Designing a minibinder for a Bacillota Nudix hydrolase

The site on this Nudix hydrolase domain-containing protein from Bacillota mixes greasy strand residues with charged and polar groups, bordered by loops. A binder must cover the nonpolar surface without stranding the polar atoms it buries. Every structure and effect described here is a prediction, with no binding measurements behind it.

Target sequence: MMMPTHIVAVGGVIENECGEILLVKDRSGWVFPGGQVEAGENLMDALIREIKEESGMDTIVSHLIGVYSNTSTYPGHSGVAVVPTKVMMDFVCKPTGGELSTSDETTDSRWIAKDEVLQYIKAPAIRTRFQAYLDFNREVVYMEYITKPEFEIKLRRNI

Starting binder: MSKKRKLIELIENNPEKMTDEEIYKALPMLYYALDYMIDDGYPEYKKYAEIVEKIYEKRKKNQ

Backbone model:
């Protein structure tokens, strides 16, 4: 069985009627919900599933914000093959039901005022992706970045 | 219990009992998480990745 060459993930910026954004707290800190797409699973289904698992909220997907290519790679400790390339897609979502909760992977879920979100999100790549949401003006962003050894944006353009 | 939590528990408690399929799923999960970790989770997940990498490499050498 061979290691995968790519990891596909999705993220959701959930806006409520009060203009607040849903954040969840996990081992990486405060983030907007999301996760890996499983084999045989469509992107929007994966996102709706991850949001429900992490936060308890039912949602619908509104529109695509951005597509991200993360080519950070490094040999494993014992010379394992190159770390898979990550492809992420972020969407705006709207709540349709459910109640905020946590999971065995998240310790908090919270509605945060839009203008306060960047006070919570610390990881540079996640901050950059949230800024792309804030800057969204009906054009999808395409961005290439690495996170190791340091965060660096290689390319940014609207598509 | 989430699929991620089940894998973490195997790594913590019985890593040598992991199947090849569990190893194959665990490494991408750990690598993805490590890209974003900046706080106290990072040393823990880095340790998990090192454990699973050692087992993966040991089994590759025996094939």
């Amino acid at each position: 069985m061979m290691m995968p060459t790519h990891i596909v993930a999705v993220g959701g910026v959930i806006e409520n009627e009060c203009g607040e954004i849903l954040l969840v707290k996990d081992r990486s800190g405060w983030v907007f919900p999301g996760g890996q797409v499983e084999a045989g699973e469509n992107l929007m289904d994966a996102l709706i599933r991850e949001i429900k698992e992490e936060s308890g909220m039912d949602t619908i997907v509104s529109h695509l914000i951005g597509v991200y290519s993360n080519t950070s790679t490094y040999p494993g400790h014992s010379g394992v093959a190159v770390v898979p390339t990550k492809v992420m897609m972020d969407f705006v979502c709207k709540p349709t039901g459910g109640e905020l909760s946590t999971s065995d992977e998240t310790t908090d879920s919270r509605w945060i005022a839009k203008d306060e979100v960047l006070q919570y999100i610390k990881a540079p790549a996640i901050r950059t992706r949230f800024q792309a949401y804030l800057d969204f003006n009906r054009e999808v962003v395409y961005m290439e970045y690495i996170t190791k050894p340091e965060f660096e944006i290689k390319l940014r353009r609207n598509i | 219990m989430s699929k991620k939590r089940k894998l973490i528990e195997l790594i913590e408690n019985n890593p040598e009992k992991m199947t090849d399929e569990e190893i194959y799923k665990a490494l991408p999960m750990l690598y993805y998480a490590l890209d974003y970790m900046i706080d106290d989770g990072y040393p823990e997940y880095k340790k998990y990745a090192e454990i699973v990498e050692k087992i993966y490499e040991k089994r590759k050498k025996n094939q």

The binder has 63 residues and three helices. Each mutant is compared with the parent, the best design so far, and all mutations are in the binder.

1. With Tyr32Phe + Leu34Phe + Asp35Asn, predicted affinity falls. Phe32 loses target Met88, and Phe34 trades a backbone hydrogen bond to target Lys148 for packing on Tyr74. Neutral Asn35 gives up the salt bridge to target Lys86, a plausible cost, though the mutations cannot be separated.

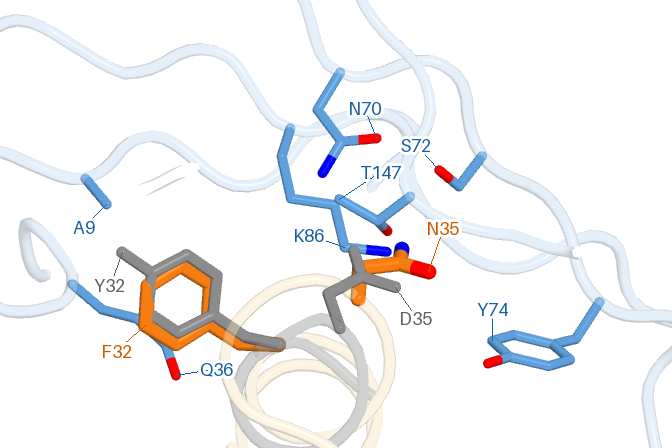
Asp35Asn and Tyr32Phe near target Ala9, Asn70 and Lys86, with old side chains gray, new ones orange and target residues blue. Throughout, dashed lines are the polar contacts of just the one model drawn; the text follows the consensus of the predictions, so the two can differ.

2. Tyr31His is a poorer predicted binder. On helix 2, Tyr31 rests against target Val83 and Pro84, whereas histidine reaches only Val83. The smaller, more polar ring probably covers this nonpolar patch less well.

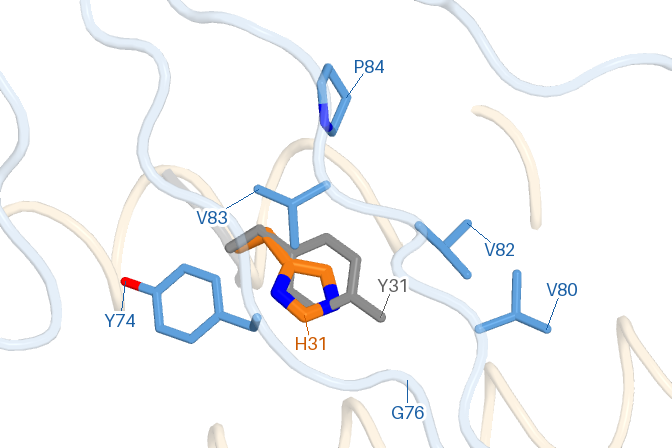
Tyr31His beside target Val83 and Pro84.

3. For Leu27Gln + Tyr32Asp + Lys54Gln + Glu57Phe, the predicted effect is negative. Gln27 adds a hydrogen bond to the target backbone, and Gln54 and Phe57 touch target His77. Asp32 pairs with target Lys86 but abandons Ile7, Ala9, Gln36 and Met88, suggesting that a salt bridge cannot replace that packing.

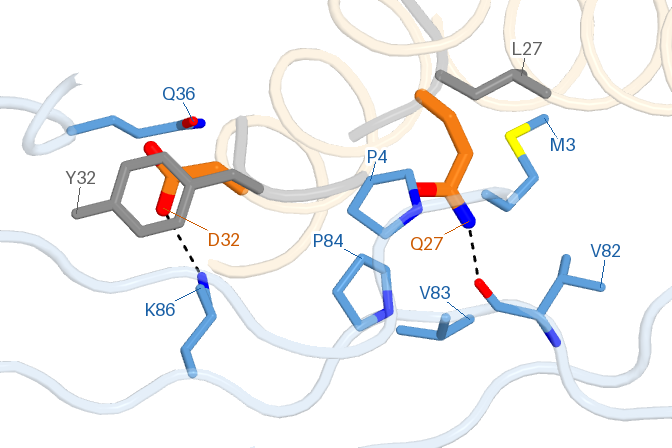
Tyr32Asp and Leu27Gln near target Met3, Val82 and Lys86.

4. Tyr24Ile + Tyr36Asn + Glu50Gln is expected to be a stronger binder and becomes the parent. Ile24 sits on target Met1, where tyrosine covered Met2 to Pro4, and Gln50 adds a hydrogen bond to the backbone of target His77. Asn36 sheds the old tyrosine's packing and hydrogen bonds, so the contacts do not fully explain the gain.

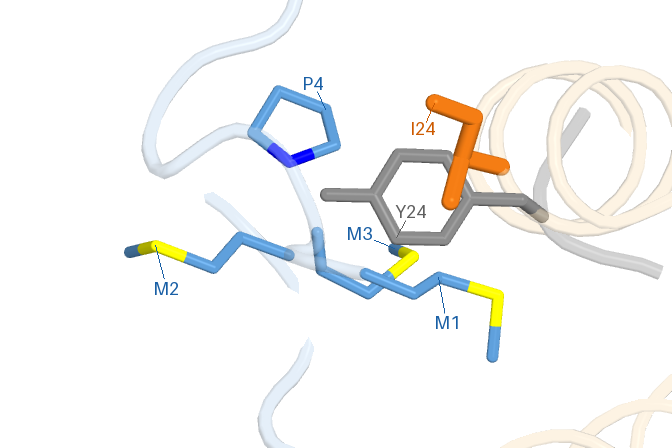
Tyr24Ile beside target Met1 to Pro4.

5. Predicted affinity falls sharply with Pro28Ala + Asp35Tyr + Glu53Phe, and no reliable binding mode emerges. In the parent, Pro28 lies against target Met3, Pro4 and Ile7, Asp35 pairs with target Lys86 and Lys148, and Glu53 hydrogen-bonds to the target's His77 loop. Bulky rings may fit poorly at those two polar positions.

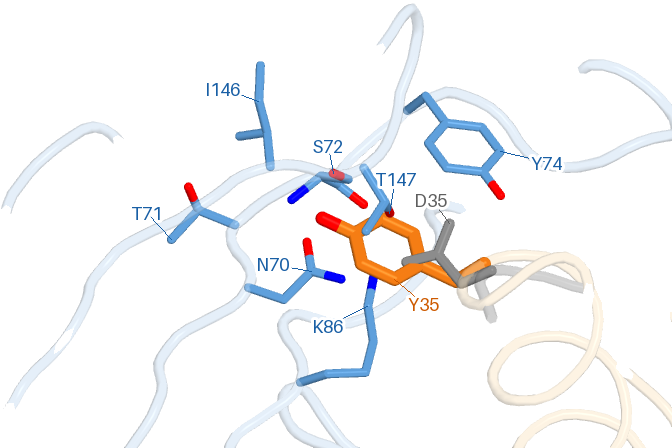
Asp35Tyr near target Asn70, Tyr74 and Lys86, with the mutant overlaid on the parent's pose.

6. Tyr32Phe + Tyr42Leu + Lys54Met is expected to be a weaker binder. Phe32 exchanges target Gln36 for Lys86, Leu42 loses the tyrosine's contact with target Arg27, and Met54 finds no lasting partner. The whole binder shifts, which makes blame hard to assign.

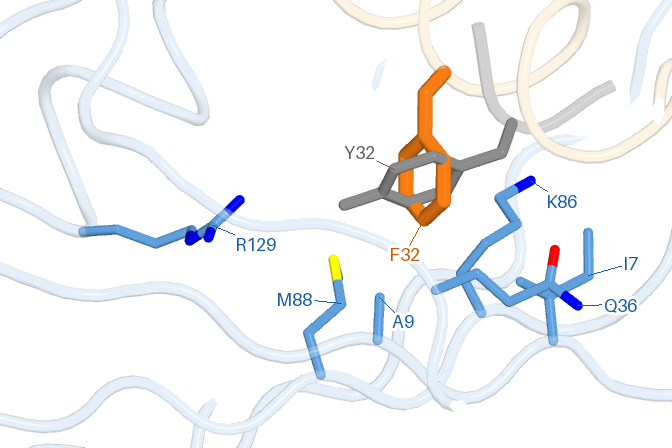
Tyr32Phe among target Ile7, Ala9, Lys86 and Met88.

7. The predicted effect of Tyr31Phe + Glu44Phe + Glu53Gln is negative. Phe31 keeps target Val83 and gains Tyr74 but leaves Met3, His77 and Pro84. Phe44 cannot form the salt bridge to target Arg27, and Gln53 loses the glutamate's hydrogen bonds to the loop. Any of these losses could matter.

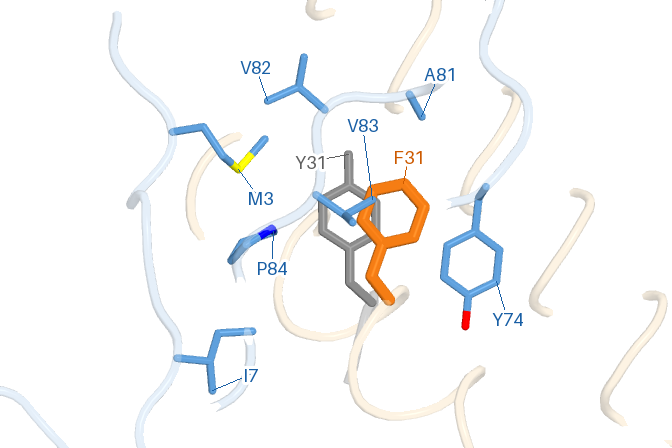
Tyr31Phe near target Tyr74, Val83 and Pro84.

8. Lys4Glu + Asp20Tyr + Leu27Glu + Glu44Arg is a far poorer predicted binder, with no trustworthy pose. Lys4 and Glu44 had paired with target Glu105 and Arg27, so reversing their charges probably creates repulsion. Asp20 and Leu27 had packed against target Met1 and Met3, the latter an unlikely partner for glutamate.

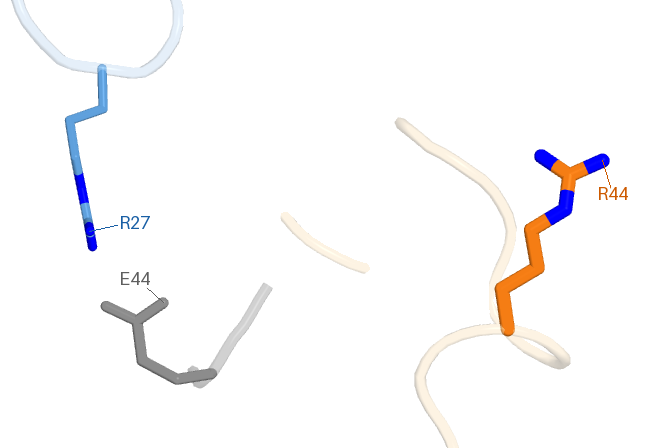
Glu44Arg beside target Arg27, with the mutant overlaid on the parent's pose.

9. With Asp35Gly + Tyr45Trp + Lys54Tyr + Gln63His, predicted affinity drops steeply and the binder's placement is uncertain. Tyr45 and Lys54 made little contact, and Gln63 bonded to the backbone of target Met1. Glycine is a likely culprit, since it removes the carboxylate facing the target's lysines and tends to destabilize helices.

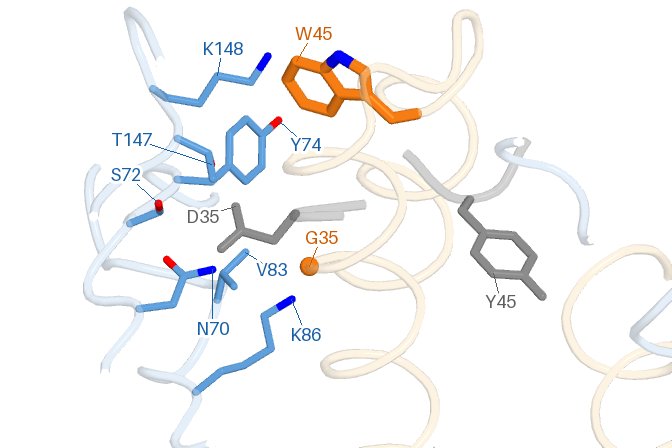
Asp35Gly and Tyr45Trp, with target Asn70, Tyr74, Lys86 and Lys148.

10. Glu53Asp alone has a large negative predicted effect. From helix 3, glutamate hydrogen-bonds to target His77 and Ser78, while aspartate only grazes Gly76 and His77, and the binder shifts. The charge is unchanged, so the shorter side chain presumably holds it in the wrong place.

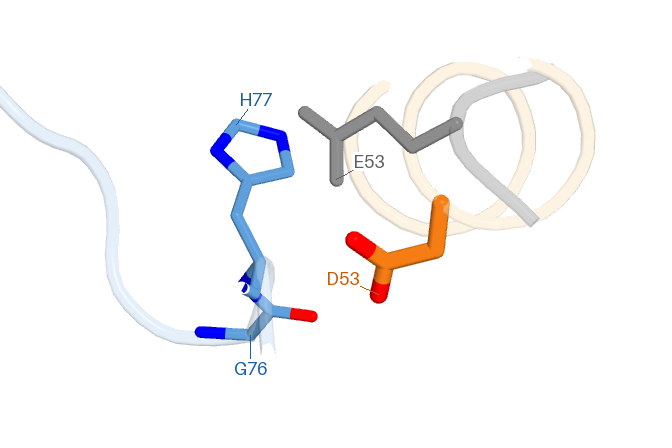
Glu53Asp near target Gly76 and His77, with the parent overlaid on the new pose.

11. Predicted affinity rises with Leu34Met + Ile38Glu + Lys46Leu + Glu53Thr, which becomes the parent. Met34 settles on target Tyr74, Glu38 touches target Lys122, and Leu46 keeps the contact with target His77. Thr53 packs against target His77 and Gly79 without the old hydrogen bonds. A short residue can therefore serve here, perhaps if uncharged, although the credit is shared.

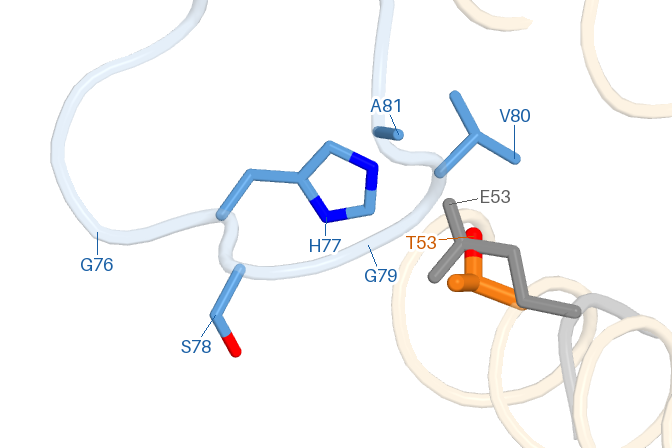
Glu53Thr along target Gly76 to Ala81.

12. Asp20Ala + Glu38Ile + Gly41Tyr + Leu46Tyr is expected to be a much weaker binder. Ala20 still touches target Met1, Ile38 adds target Ala123, Tyr41 reaches target Arg27, and Tyr46 swaps target His77 for a hydrogen bond to the Pro75 backbone. These contacts hardly explain the drop, though the binder's loop may need glycine's flexibility.

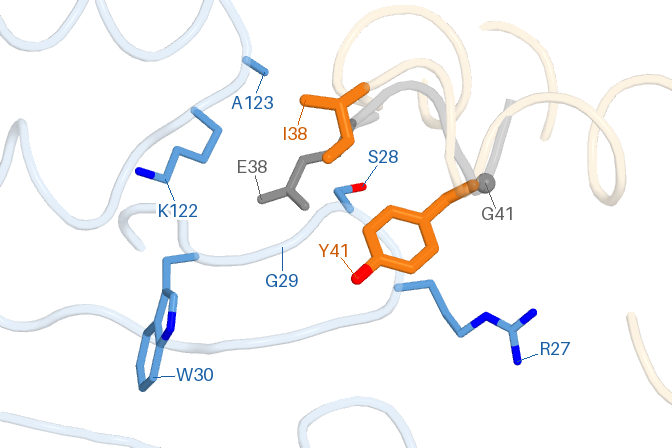
Glu38Ile and Gly41Tyr near target Arg27, Lys122 and Ala123.

13. For Ser2Asn + Lys4Arg + Ala49Gly + Thr53Ala, predicted affinity falls. Arg4 gains a salt bridge to target Asp26, and Gly49 a backbone hydrogen bond to target His77. However, Asn2 loses the serine's hydrogen bonds to target Asp104 and Glu105, and Ala53 scarcely reaches the loop, losses that apparently outweigh the gains.

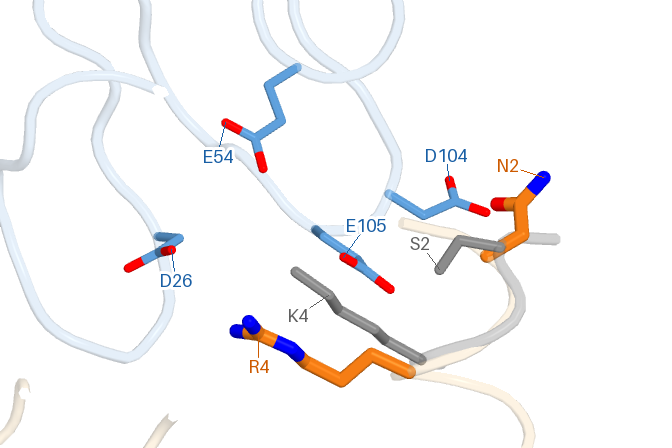
Ser2Asn and Lys4Arg near target Asp26, Asp104 and Glu105.

14. Tyr32Leu is a better predicted binder and becomes the parent. Tyrosine had come to touch only target Ala9 and Gly35, whereas leucine packs against Ile7, Ala9, Gln36 and Lys86. A compact, branched hydrophobe seems to suit this strand surface, even though binder Asp35 loses its salt bridge to target Lys86.

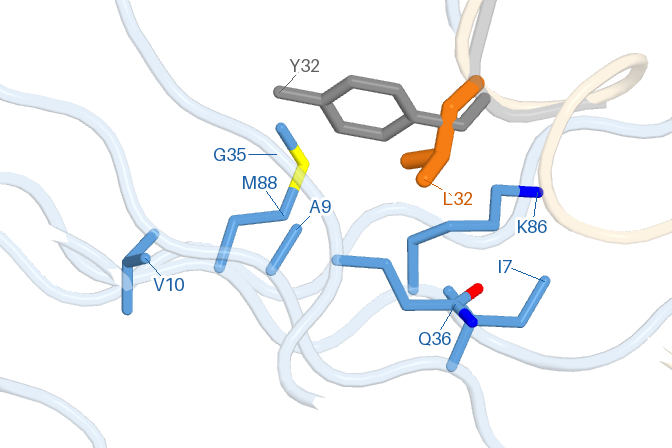
Tyr32Leu among target Ile7, Ala9, Gln36 and Lys86.

15. The predicted effect of Asp35Leu + Tyr42Trp + Gln50Ser + Tyr56Glu is strongly negative, and no dependable pose remains. In the parent, Asp35 hydrogen-bonds to target Asn70, Ser72, Tyr74 and Thr147, which a leucine side chain cannot do. Tyr42, Gln50 and Tyr56 also bond to the target, at Pro75, His77 and Met3 respectively, so several anchors change together.

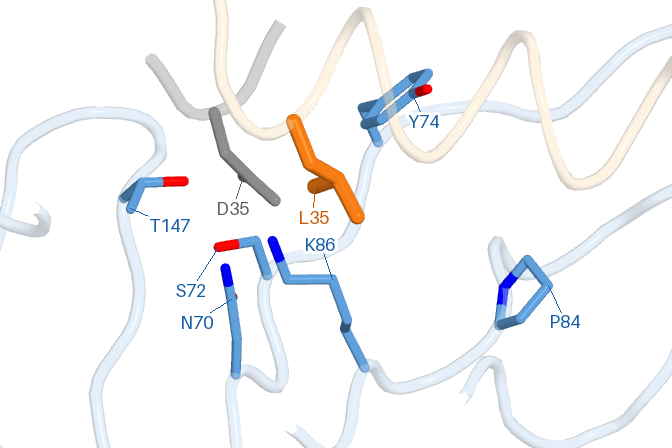
Asp35Leu near target Asn70, Ser72, Tyr74 and Thr147.

16. Leu32Tyr + Gly41His + Tyr42Phe is expected to be a weaker binder. The restored tyrosine loses target Ile7 and Lys86, consistent with leucine fitting better. His41, like glycine, only brushes target Arg27, and Phe42 keeps its packing but loses the hydrogen bond to the backbone of target Pro75.

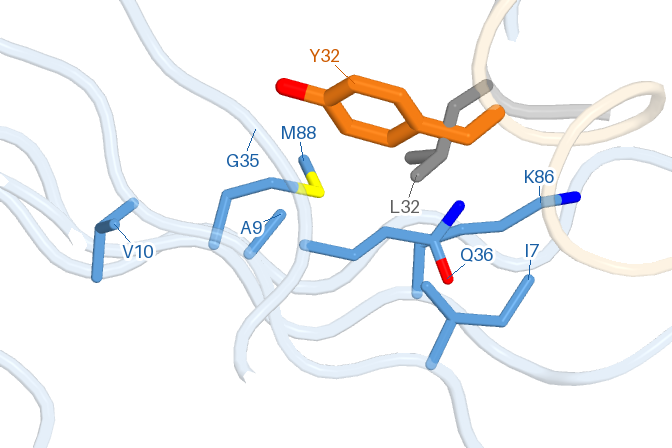
Leu32Tyr among target Ile7, Ala9, Gly35 and Gln36.

17. Glu38Lys leaves predicted affinity essentially unchanged, and the parent stays. Glutamate skims target Ala123, Pro124 and Lys148, and lysine skims only Lys148. Charge probably matters little at so peripheral a loop position.

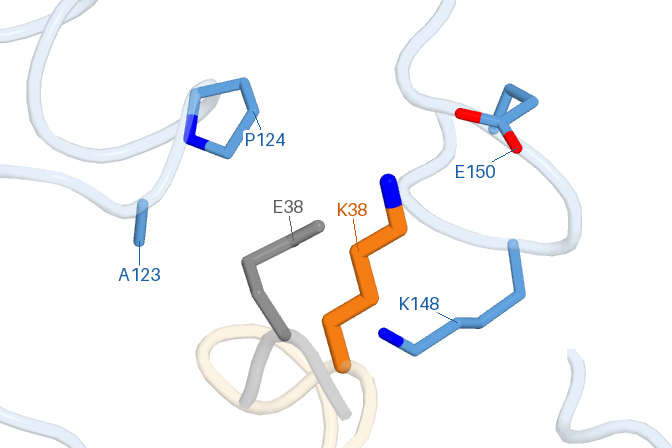
Glu38Lys near target Ala123, Pro124 and Lys148.

18. The predicted effect of Met37Leu is neutral, so it is not kept. Both residues pack against target Arg27 and Ser28 and make a backbone hydrogen bond to Lys148. Similar size and hydrophobicity seem to suffice.

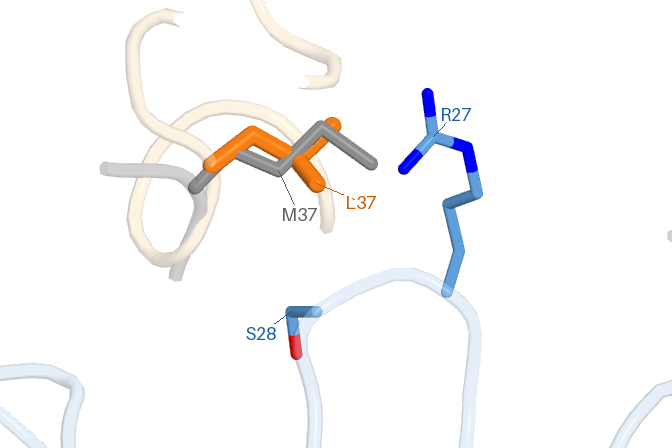
Met37Leu beside target Arg27 and Ser28.

19. Ala26Thr + Met37Leu + Gln63Glu is about as good a predicted binder as the parent, which is retained. Position 26 has no persistent target contact, and Leu37 again mimics methionine. Glu63 gains a hydrogen bond to the backbone of target Met1, with no evident net benefit.

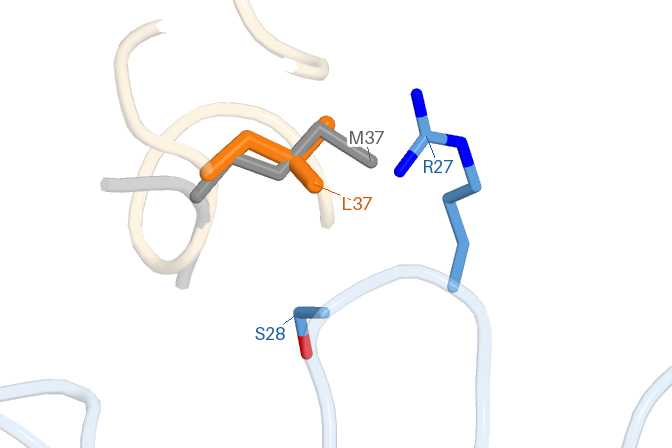
Met37Leu in this mutant, beside target Arg27 and Ser28.

The best design is mutant 14, which also carries the mutations of mutants 4 and 11. Its modelled interface is confident, and it is expected to be a much stronger binder than the starting design.

Final binder: MSKKRKLIELIENNPEKMTDEEIIKALPMLYLAMDNMEDDGYPEYLKYAQIVTKIYEKRKKNQ

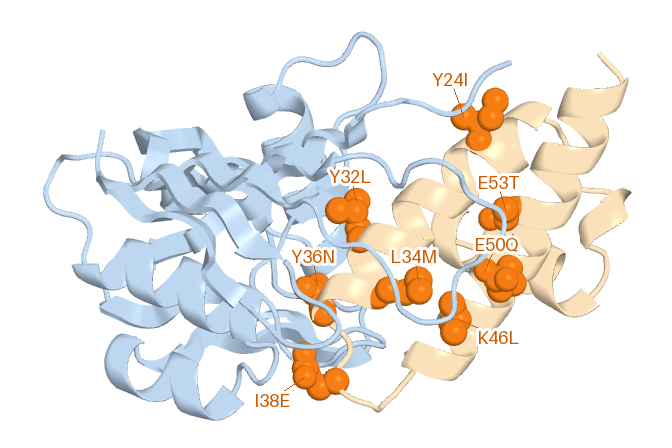
The final complex, with the target pale blue, the binder pale orange and side chains that differ from the start as orange spheres.

The predictions favor a binder whose second helix supplies both packing and polar partners. Position 31 prefers tyrosine over histidine against target Val83 and Pro84, and position 32 prefers leucine over tyrosine against target Ile7 and Ala9. Asp35 appears to suit the polar cluster of target Asn70, Ser72, Tyr74 and Thr147. Every mutant replacing it fares worse, though none changes it alone.

Along the target's Tyr74 to Val80 loop, the favored design places Met34, Tyr42, Leu46, Gln50 and Thr53, mixing nonpolar packing with uncharged hydrogen-bonding groups. Ile24, Leu27, Pro28 and Tyr56 cover the target's N-terminus. At the edges, Ser2 and Lys4 face target Asp104 and Glu105, and Glu44 pairs with target Arg27.

The predictions argue against aspartate at binder position 53 and, less directly, against a charge at 32, bulky rings at 41 or reversed charges at 4 and 44. Position 37 accepts methionine or leucine, and position 38 tolerates either charge.